# Substitutions in a nanobody against a DUF1292 domain-containing protein

The target was a DUF1292 domain-containing protein from Paenibacillaceae.

Target sequence: MSVSITEAAMRRDAEGNYVGRTVFTLEGHAAHYEITFFSKKGKEWDYSLSFAGESGNEEQILELDAKLEEDDELFDRLLDAALDAEESDS

Starting nanobody, numbered sequentially along the chain: QVQLQESGGGLVQAGGSLRLSCTTSGFTSDNFNMSWFRQAPGEEREFVGRIRVFTGRTRYADSVKGRFTISRDNAKNTFYLQMNSLKTEDTAVYYCAALDFEPPKEYWGQGTQVTVSS

In silico complex, binder last:
Amino acid sequence: MSVSITEAAMRRDAEGNYVGRTVFTLEGHAAHYEITFFSKKGKEWDYSLSFAGESGNEEQILELDAKLEEDDELFDRLLDAALDAEESDS
Amino acid sequence: QVQLQESGGGLVQAGGSLRLSCTTSGFTSDNFNMSWFRQAPGEEREFVGRIRVFTGRTRYADSVKGRFTISRDNAKNTFYLQMNSLKTEDTAVYYCAALDFEPPKEYWGQGTQVTVSS
């Protein structure tokens, strides 16, 4: 499955939590996706997946969400993009 | 404003069962995750389980896997923690917590006491 990352960012909120964002597309999927990451200490991450902009195929986003729970390489690639964006913010 | 309220705690004998409730209000979408945590006196707060509300997918701590189950009512206002085969080690204050993603923010209930006697 081919992934194309189009935007990435990582910031700290007012309480010092990490809030990350990666916007991406997948081969064979019509929609653009956004994954939002959250971590209090940068060690354990929670996430949410949504459409970036216009809503797409609901079955495809549910399939993708299930895949993110099982595919560590995909998850880490999306998270690393956001983490790398924080390091280059200077 | 998002609000969470736990209920259903109490005293139960080891081997028994108990069902906790977390009543929710103020969420504008299903783009949040709901978790249960517990804290025994003098200990750090411990993760128990989580449901990703959008998908219904659940995950549990190893210490409770197979014994505890998270579910949501049909009206989508209440989450449950069904606790079976309770042990004295399960004695703690149980909290429900939500991580909303519109925008990312953590919310906590006030807790409900569960006491498991031998």
């Amino acid at each position: 499955m081919s992934v194309s990352i189009t935007e990435a960012a990582m910031r700290r909120d007012a309480e010092g939590n990490y809030v990350g964002r990666t916007v991406f597309t997948l081969e064979g999927h019509a929609a653009h996706y956004e994954i939002t990451f959250f971590s209090k200490k940068g060690k354990e991450w929670d996430y949410s997946l949504s459409f970036a902009g216009e809503s797409g195929n609901e079955e495809q986003i549910l399939e993708l969400d299930a895949k993110l729970e099982e595919d560590d390489e995909l998850f880490d690639r999306l998270l690393d993009a956001a983490l790398d964006a924080e390091e280059s913010d200077s | 404003q998002v609000q969470l309220q736990e209920s259903g705690g109490g005293l139960v004998q080891a081997g028994g069962s108990l069902r906790l409730s977390c009543t929710t209000s103020g969420f504008t979408s299903d783009n949040f995750n709901m978790s249960w945590f517990r804290q025994a006196p003098g200990e750090e707060r411990e993760f128990v389980g989580r449901i990703r509300v959008f998908t219904g997918r659940t995950r549990y701590a190893d210490s409770v896997k197979g014994r505890f189950t998270i579910s949501r009512d049909n009206a989508k206002n209440t989450f449950y923690l069904q606790m079976n085969s309770l042990k004295t080690e399960d004695t703690a204050v149980y909290y429900c917590a939500a991580l909303d993603f519109e925008p990312p923010k953590e919310y906590w209930g006030q807790g409900t006491q569960v006491t498991v006697s031998s």

All structures and changes in binding described here were predicted, not measured.

## R to H at position 52, L to M at position 99

Relative to the starting nanobody, the first parent, the predicted outcome was a large loss. Binder R52 had formed salt bridges with target D46 and E69 and hydrogen-bonded to the Y47 backbone, while L99 lay against target F38 and D46. The variant could not be placed reliably. Histidine, shorter and mostly neutral, may not replace those bridges.

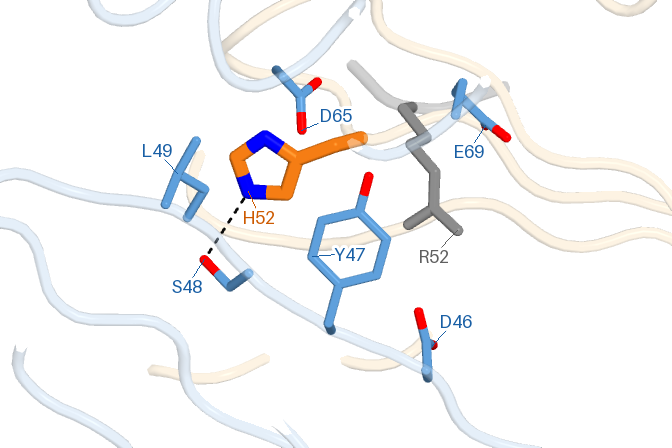
R to H at position 52, with the old side chain gray, the new orange, and target residues including D46, Y47 and E69 blue. Dashes in these pictures mark polar contacts in a single prediction; the text goes by what most predictions agree on, which may be fewer bonds.

## R to T at position 57, P to I at position 104

In silico, this pair raised affinity, and the design became the parent. Binder position 57 exchanged contact with target A66 for E69. I104 kept proline's contact with target V19 and also reached F38, plausibly burying more hydrophobic surface. Other contacts shifted too, including loss of the bridge from binder R52 to target D46.

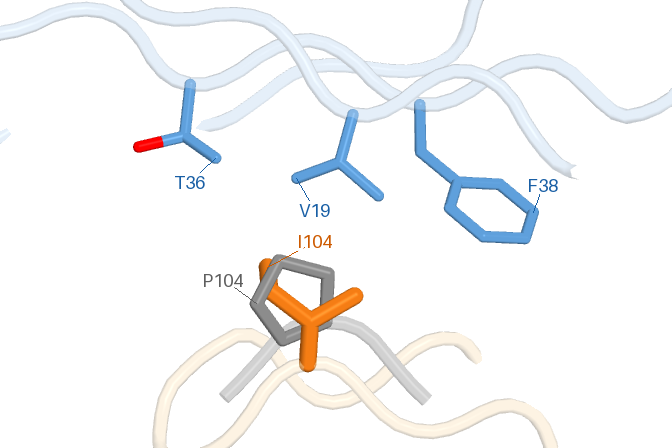
P to I at position 104, beside target V19, T36 and F38.

## S to V at position 35, R to S at position 50

Per the model, these substitutions impaired recognition, and the parent was kept. Binder R50 had paired with target D46 and hydrogen-bonded to the W45 backbone, whereas S35 only grazed the target. Neither replacement held a stable contact, suggesting that the lost arginine was the greater cost.

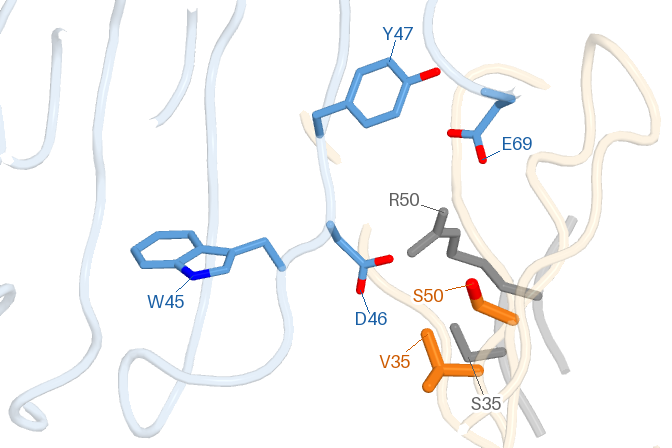
S to V at position 35 and R to S at position 50, near target W45 and D46.

## R to I at position 52, I to H at position 104

This variant was predicted to perform far worse than the parent, which was retained. No dependable binding geometry emerged. Isoleucine could not supply the salt bridges from binder R52 to target D65 and E69, and histidine was presumably a poorer partner for hydrophobic target V19 and F38.

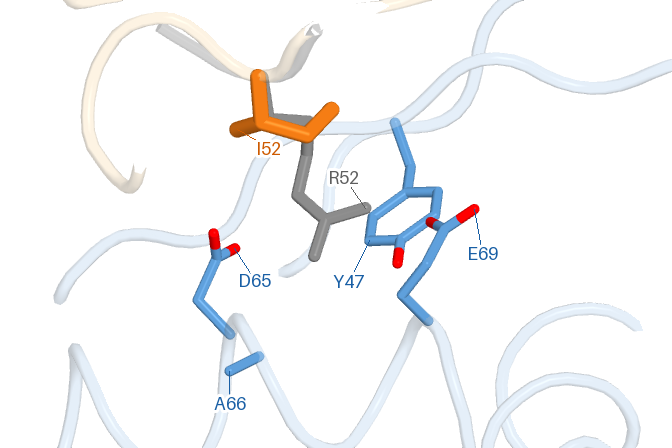
R to I at position 52, overlaid on the parent's pose, with target Y47, D65 and E69.

## T to F at position 55, R to S at position 59

The computed outcome was a gain over the parent, and both substitutions were carried forward. Binder T55 had contacted target D65 alone. F55 gave up that hydrogen bond but nestled against target L49, I61, L62 and D65. Covering this largely aliphatic patch apparently outweighed the loss of the salt bridge to target E69, which binder S59 only brushed.

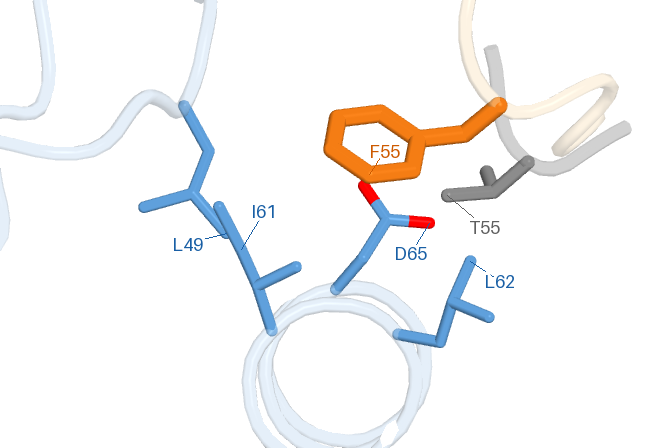
T to F at position 55, among target L49, I61, L62 and D65.

## F to Y at position 55, F to N at position 101

In silico, these substitutions sharply lowered affinity and were discarded. Binder F101 had rested on target strand residues T36, Y47 and S48. The modelled complex was unreliable, but removing that ring, or bringing a hydroxyl to the target's aliphatic patch, could have disrupted packing.

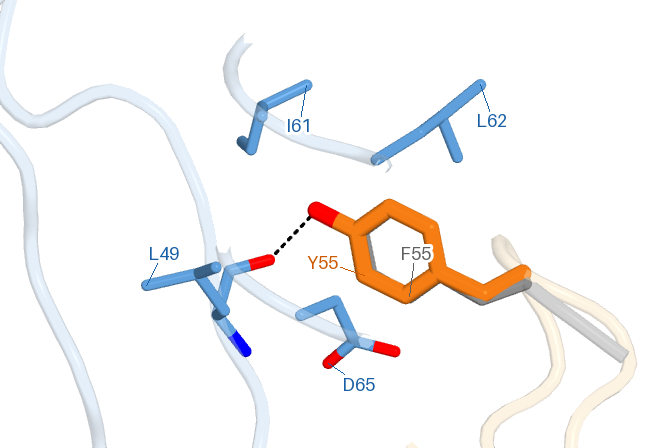
F to Y at position 55, among target L49, I61, L62 and D65.

## L to T at position 99, F to L at position 101

Per the model, this pair severely impaired recognition, so the parent stood. Binder L99 and F101 had together covered target T36, F38 and D46 to S48. Smaller side chains may have covered these strands poorly, although no trustworthy structure was available to confirm it.

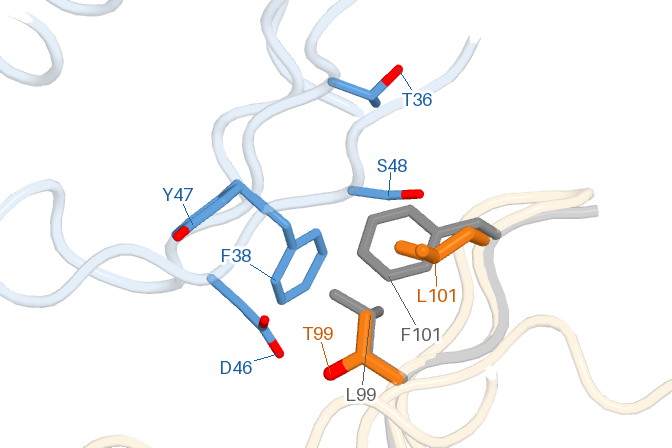
L to T at position 99 and F to L at position 101, overlaid on the parent's pose, near target F38 and Y47.

## R to D at position 52, F to Q at position 101

The variant was expected to bind far worse than the parent and was dropped. Its placement was uncertain. Aspartate put a negative charge where arginine had paired with target D65 and E69, likely causing repulsion, while glutamine removed the ring that had covered the target strands.

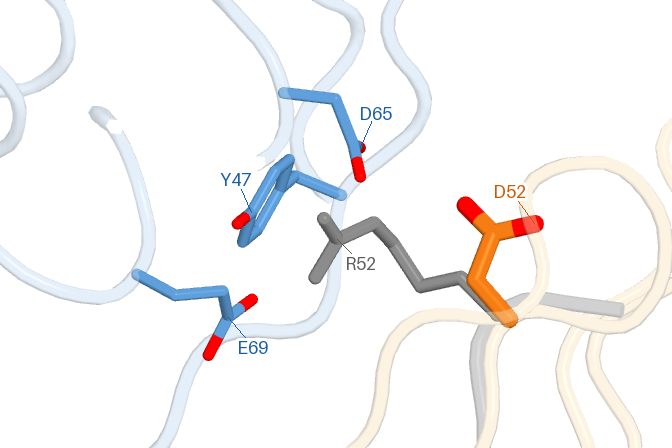
R to D at position 52, overlaid on the parent's pose, with target Y47, D65 and E69.

## N to S at position 31, M to L at position 34

The predicted result was a gain, making this design the parent. Binder S31 lost asparagine's hydrogen bond to target S48, and position 34 had no lasting target contact before or after. Binder F101 regained contact with target D46, but the contacts did not clearly explain the improvement.

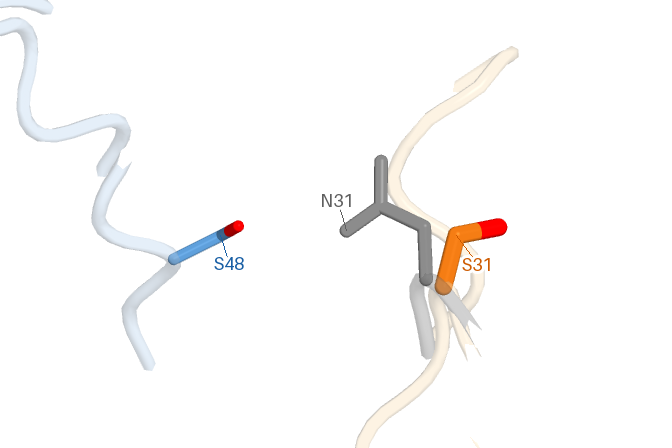
N to S at position 31, beside target S48.

## S to R at position 35, F to H at position 55

Computed affinity fell steeply with this pair, which was not kept. Binder R35 gained a salt bridge to target D46. H55 hydrogen-bonded to target D65 and still touched I61 and L62, but not L49. Binder R50, F101 and E106 also lost contacts. The new polar interactions apparently could not offset poorer packing or possible crowding by arginine.

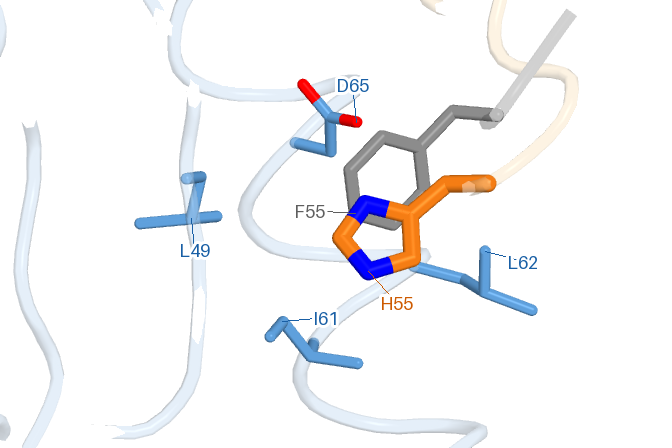
F to H at position 55, among target L49, I61, L62 and D65.

## L to M at position 34, F to T at position 55

Per the model, these reversions impaired recognition, and the parent remained. Binder T55 hydrogen-bonded to target D65 and touched L62 but no longer reached L49 or I61, consistent with a need for hydrophobic bulk. Binder R52 lost its bond to the target D65 backbone, and position 34 still made no stable contact.

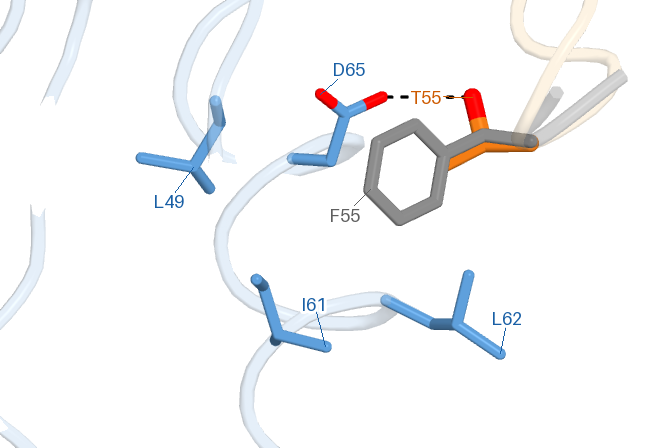
F to T at position 55, among target L49, I61, L62 and D65.

## N to K at position 33, F to Y at position 101

In the predictions, this variant performed far worse than the parent and was set aside. Binder N33 had hydrogen-bonded to target D46 and the Y47 backbone, residues that binder F101 also touched. The longer lysine or the added hydroxyl may not have fitted there, but no convincing complex was obtained.

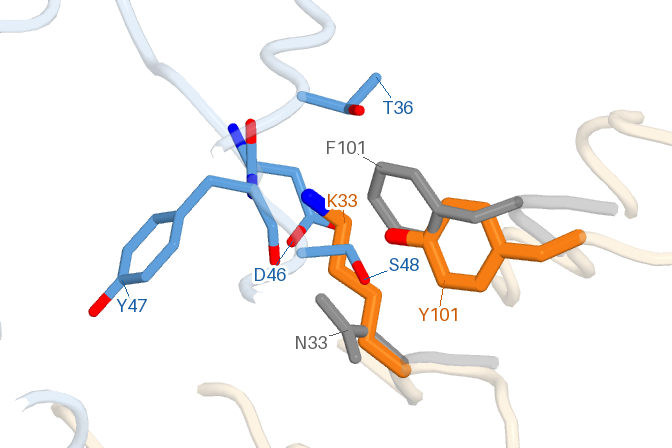
N to K at position 33 and F to Y at position 101, overlaid on the parent's pose, near target D46 and Y47.

## F to T at position 55, T to R at position 57

The modelled outcome was a large loss, leaving the parent unchanged. Binder T55 touched only target D65, giving up the aliphatic patch. R57 still lay against target E69 but lost threonine's hydrogen bond to D65 and formed no salt bridge despite its acidic neighbours.

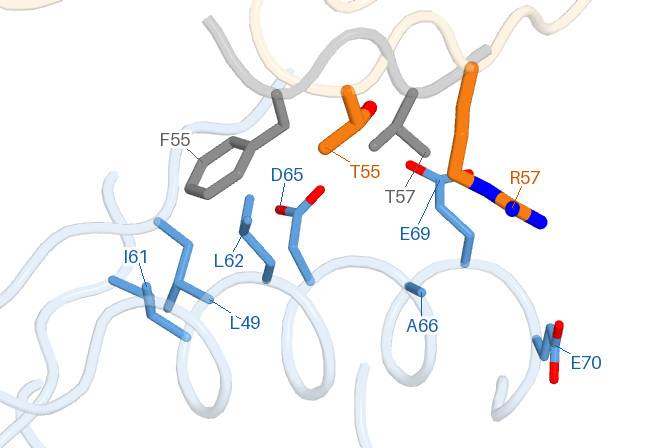
F to T at position 55 and T to R at position 57, near target L62, D65 and E69.

## F to T at position 55, K to R at position 105

In silico, this pair lowered affinity and was not adopted. Neither residue at binder position 105 engaged the target steadily, so the lost packing against target L49 and I61 was the likelier cause. Binder R50 also lost its hydrogen bond to the target W45 backbone.

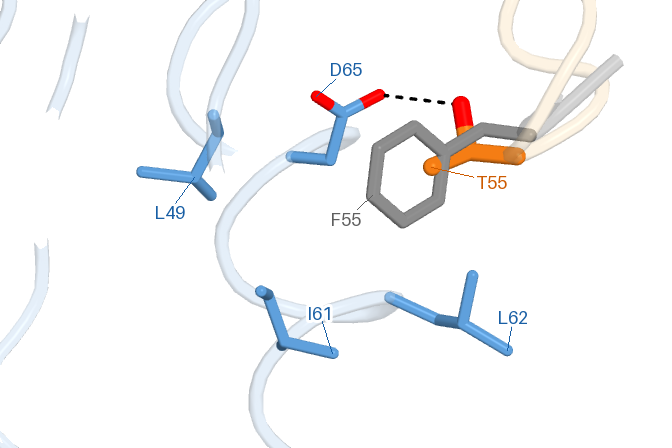
F to T at position 55, beside target L49, I61, L62 and D65.

## F to T at position 55, E to L at position 106

The model indicated greatly impaired recognition, and the parent was kept. Binder T55 and R50 behaved as in the preceding design. L106 preserved packing against target F38 and K40 but could not form glutamate's salt bridge to K40, which may explain the larger loss.

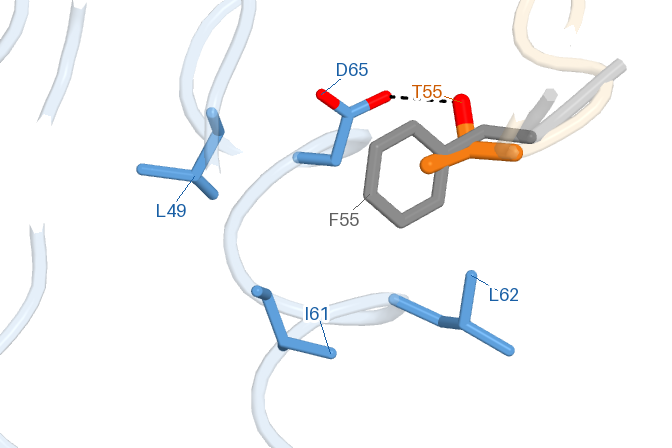
F to T at position 55, with target L49, I61, L62 and D65.

## S to T at position 59, E to D at position 106

This variant was predicted to perform worse than the parent and was discarded. Binder T59 kept the hydrogen bond to target E69 and added packing. The shorter D106 still formed a salt bridge with target K40 but no longer lay against it, and came near target E15, where like charges may have repelled.

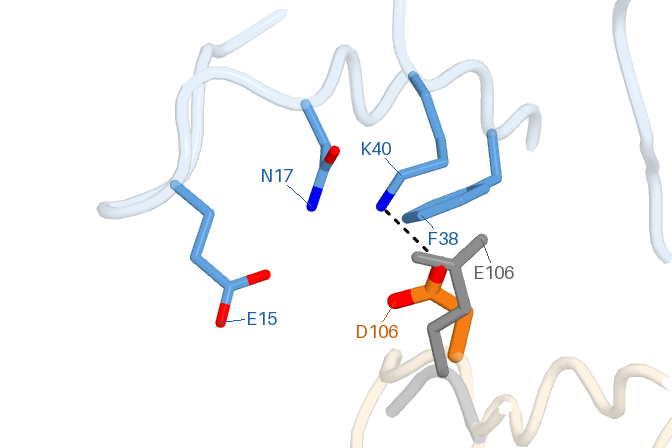
E to D at position 106, near target E15, F38 and K40.

## N to Y at position 33, F to K at position 101

The computed outcome was a large loss against the parent, and neither substitution was kept. The binding mode was unresolved. Tyrosine may have been too bulky to reproduce asparagine's bonds to target D46 and Y47, and lysine lacked the flat face that binder F101 had presented.

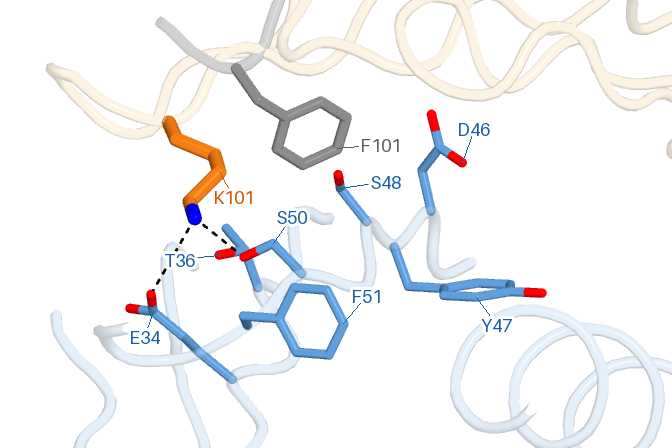
F to K at position 101, near target T36, D46, Y47 and S48.

## The final design and the target's preferences

The best design carried S31, L34, F55, T57, S59 and I104. It was predicted to bind far better than the starting nanobody, with moderate confidence in its interface.

Final sequence: QVQLQESGGGLVQAGGSLRLSCTTSGFTSDSFNLSWFRQAPGEEREFVGRIRVFFGTTSYADSVKGRFTISRDNAKNTFYLQMNSLKTEDTAVYYCAALDFEPIKEYWGQGTQVTVSS

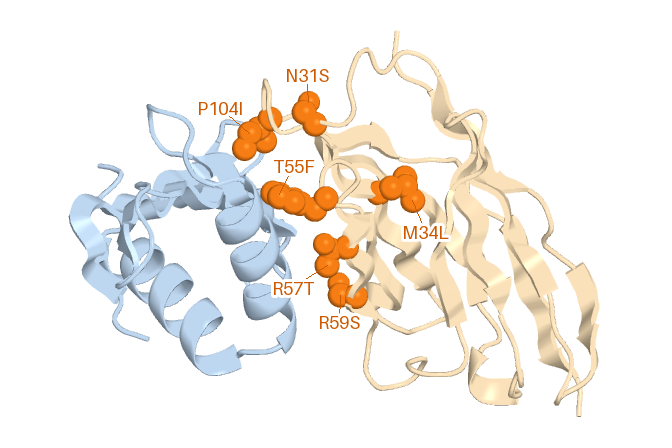
The final complex, with the target pale blue, the binder pale orange and side chains that differ from the start as orange spheres.

Because substitutions came in pairs, preferences at single positions remained inferences. The predictions favored arginines at binder positions 50 and 52, the first paired with target E44 and D46 and the second with D65 and E69. Compact hydrogen-bonding residues at binder positions 33, 57 and 59 accompanied them. Hydrophobic packing came from binder F55 on target L49, I61 and L62, binder F101 across the strands, and binder L99 and I104 on target F38. Glutamate at binder position 106 supplied both charge and reach for target K40.

The predictions disfavored designs that removed either arginine, put smaller or more polar residues at position 55, replaced F101, enlarged N33, or shortened or neutralized E106. Extra positive charge did not by itself secure better predicted binding to this acidic site.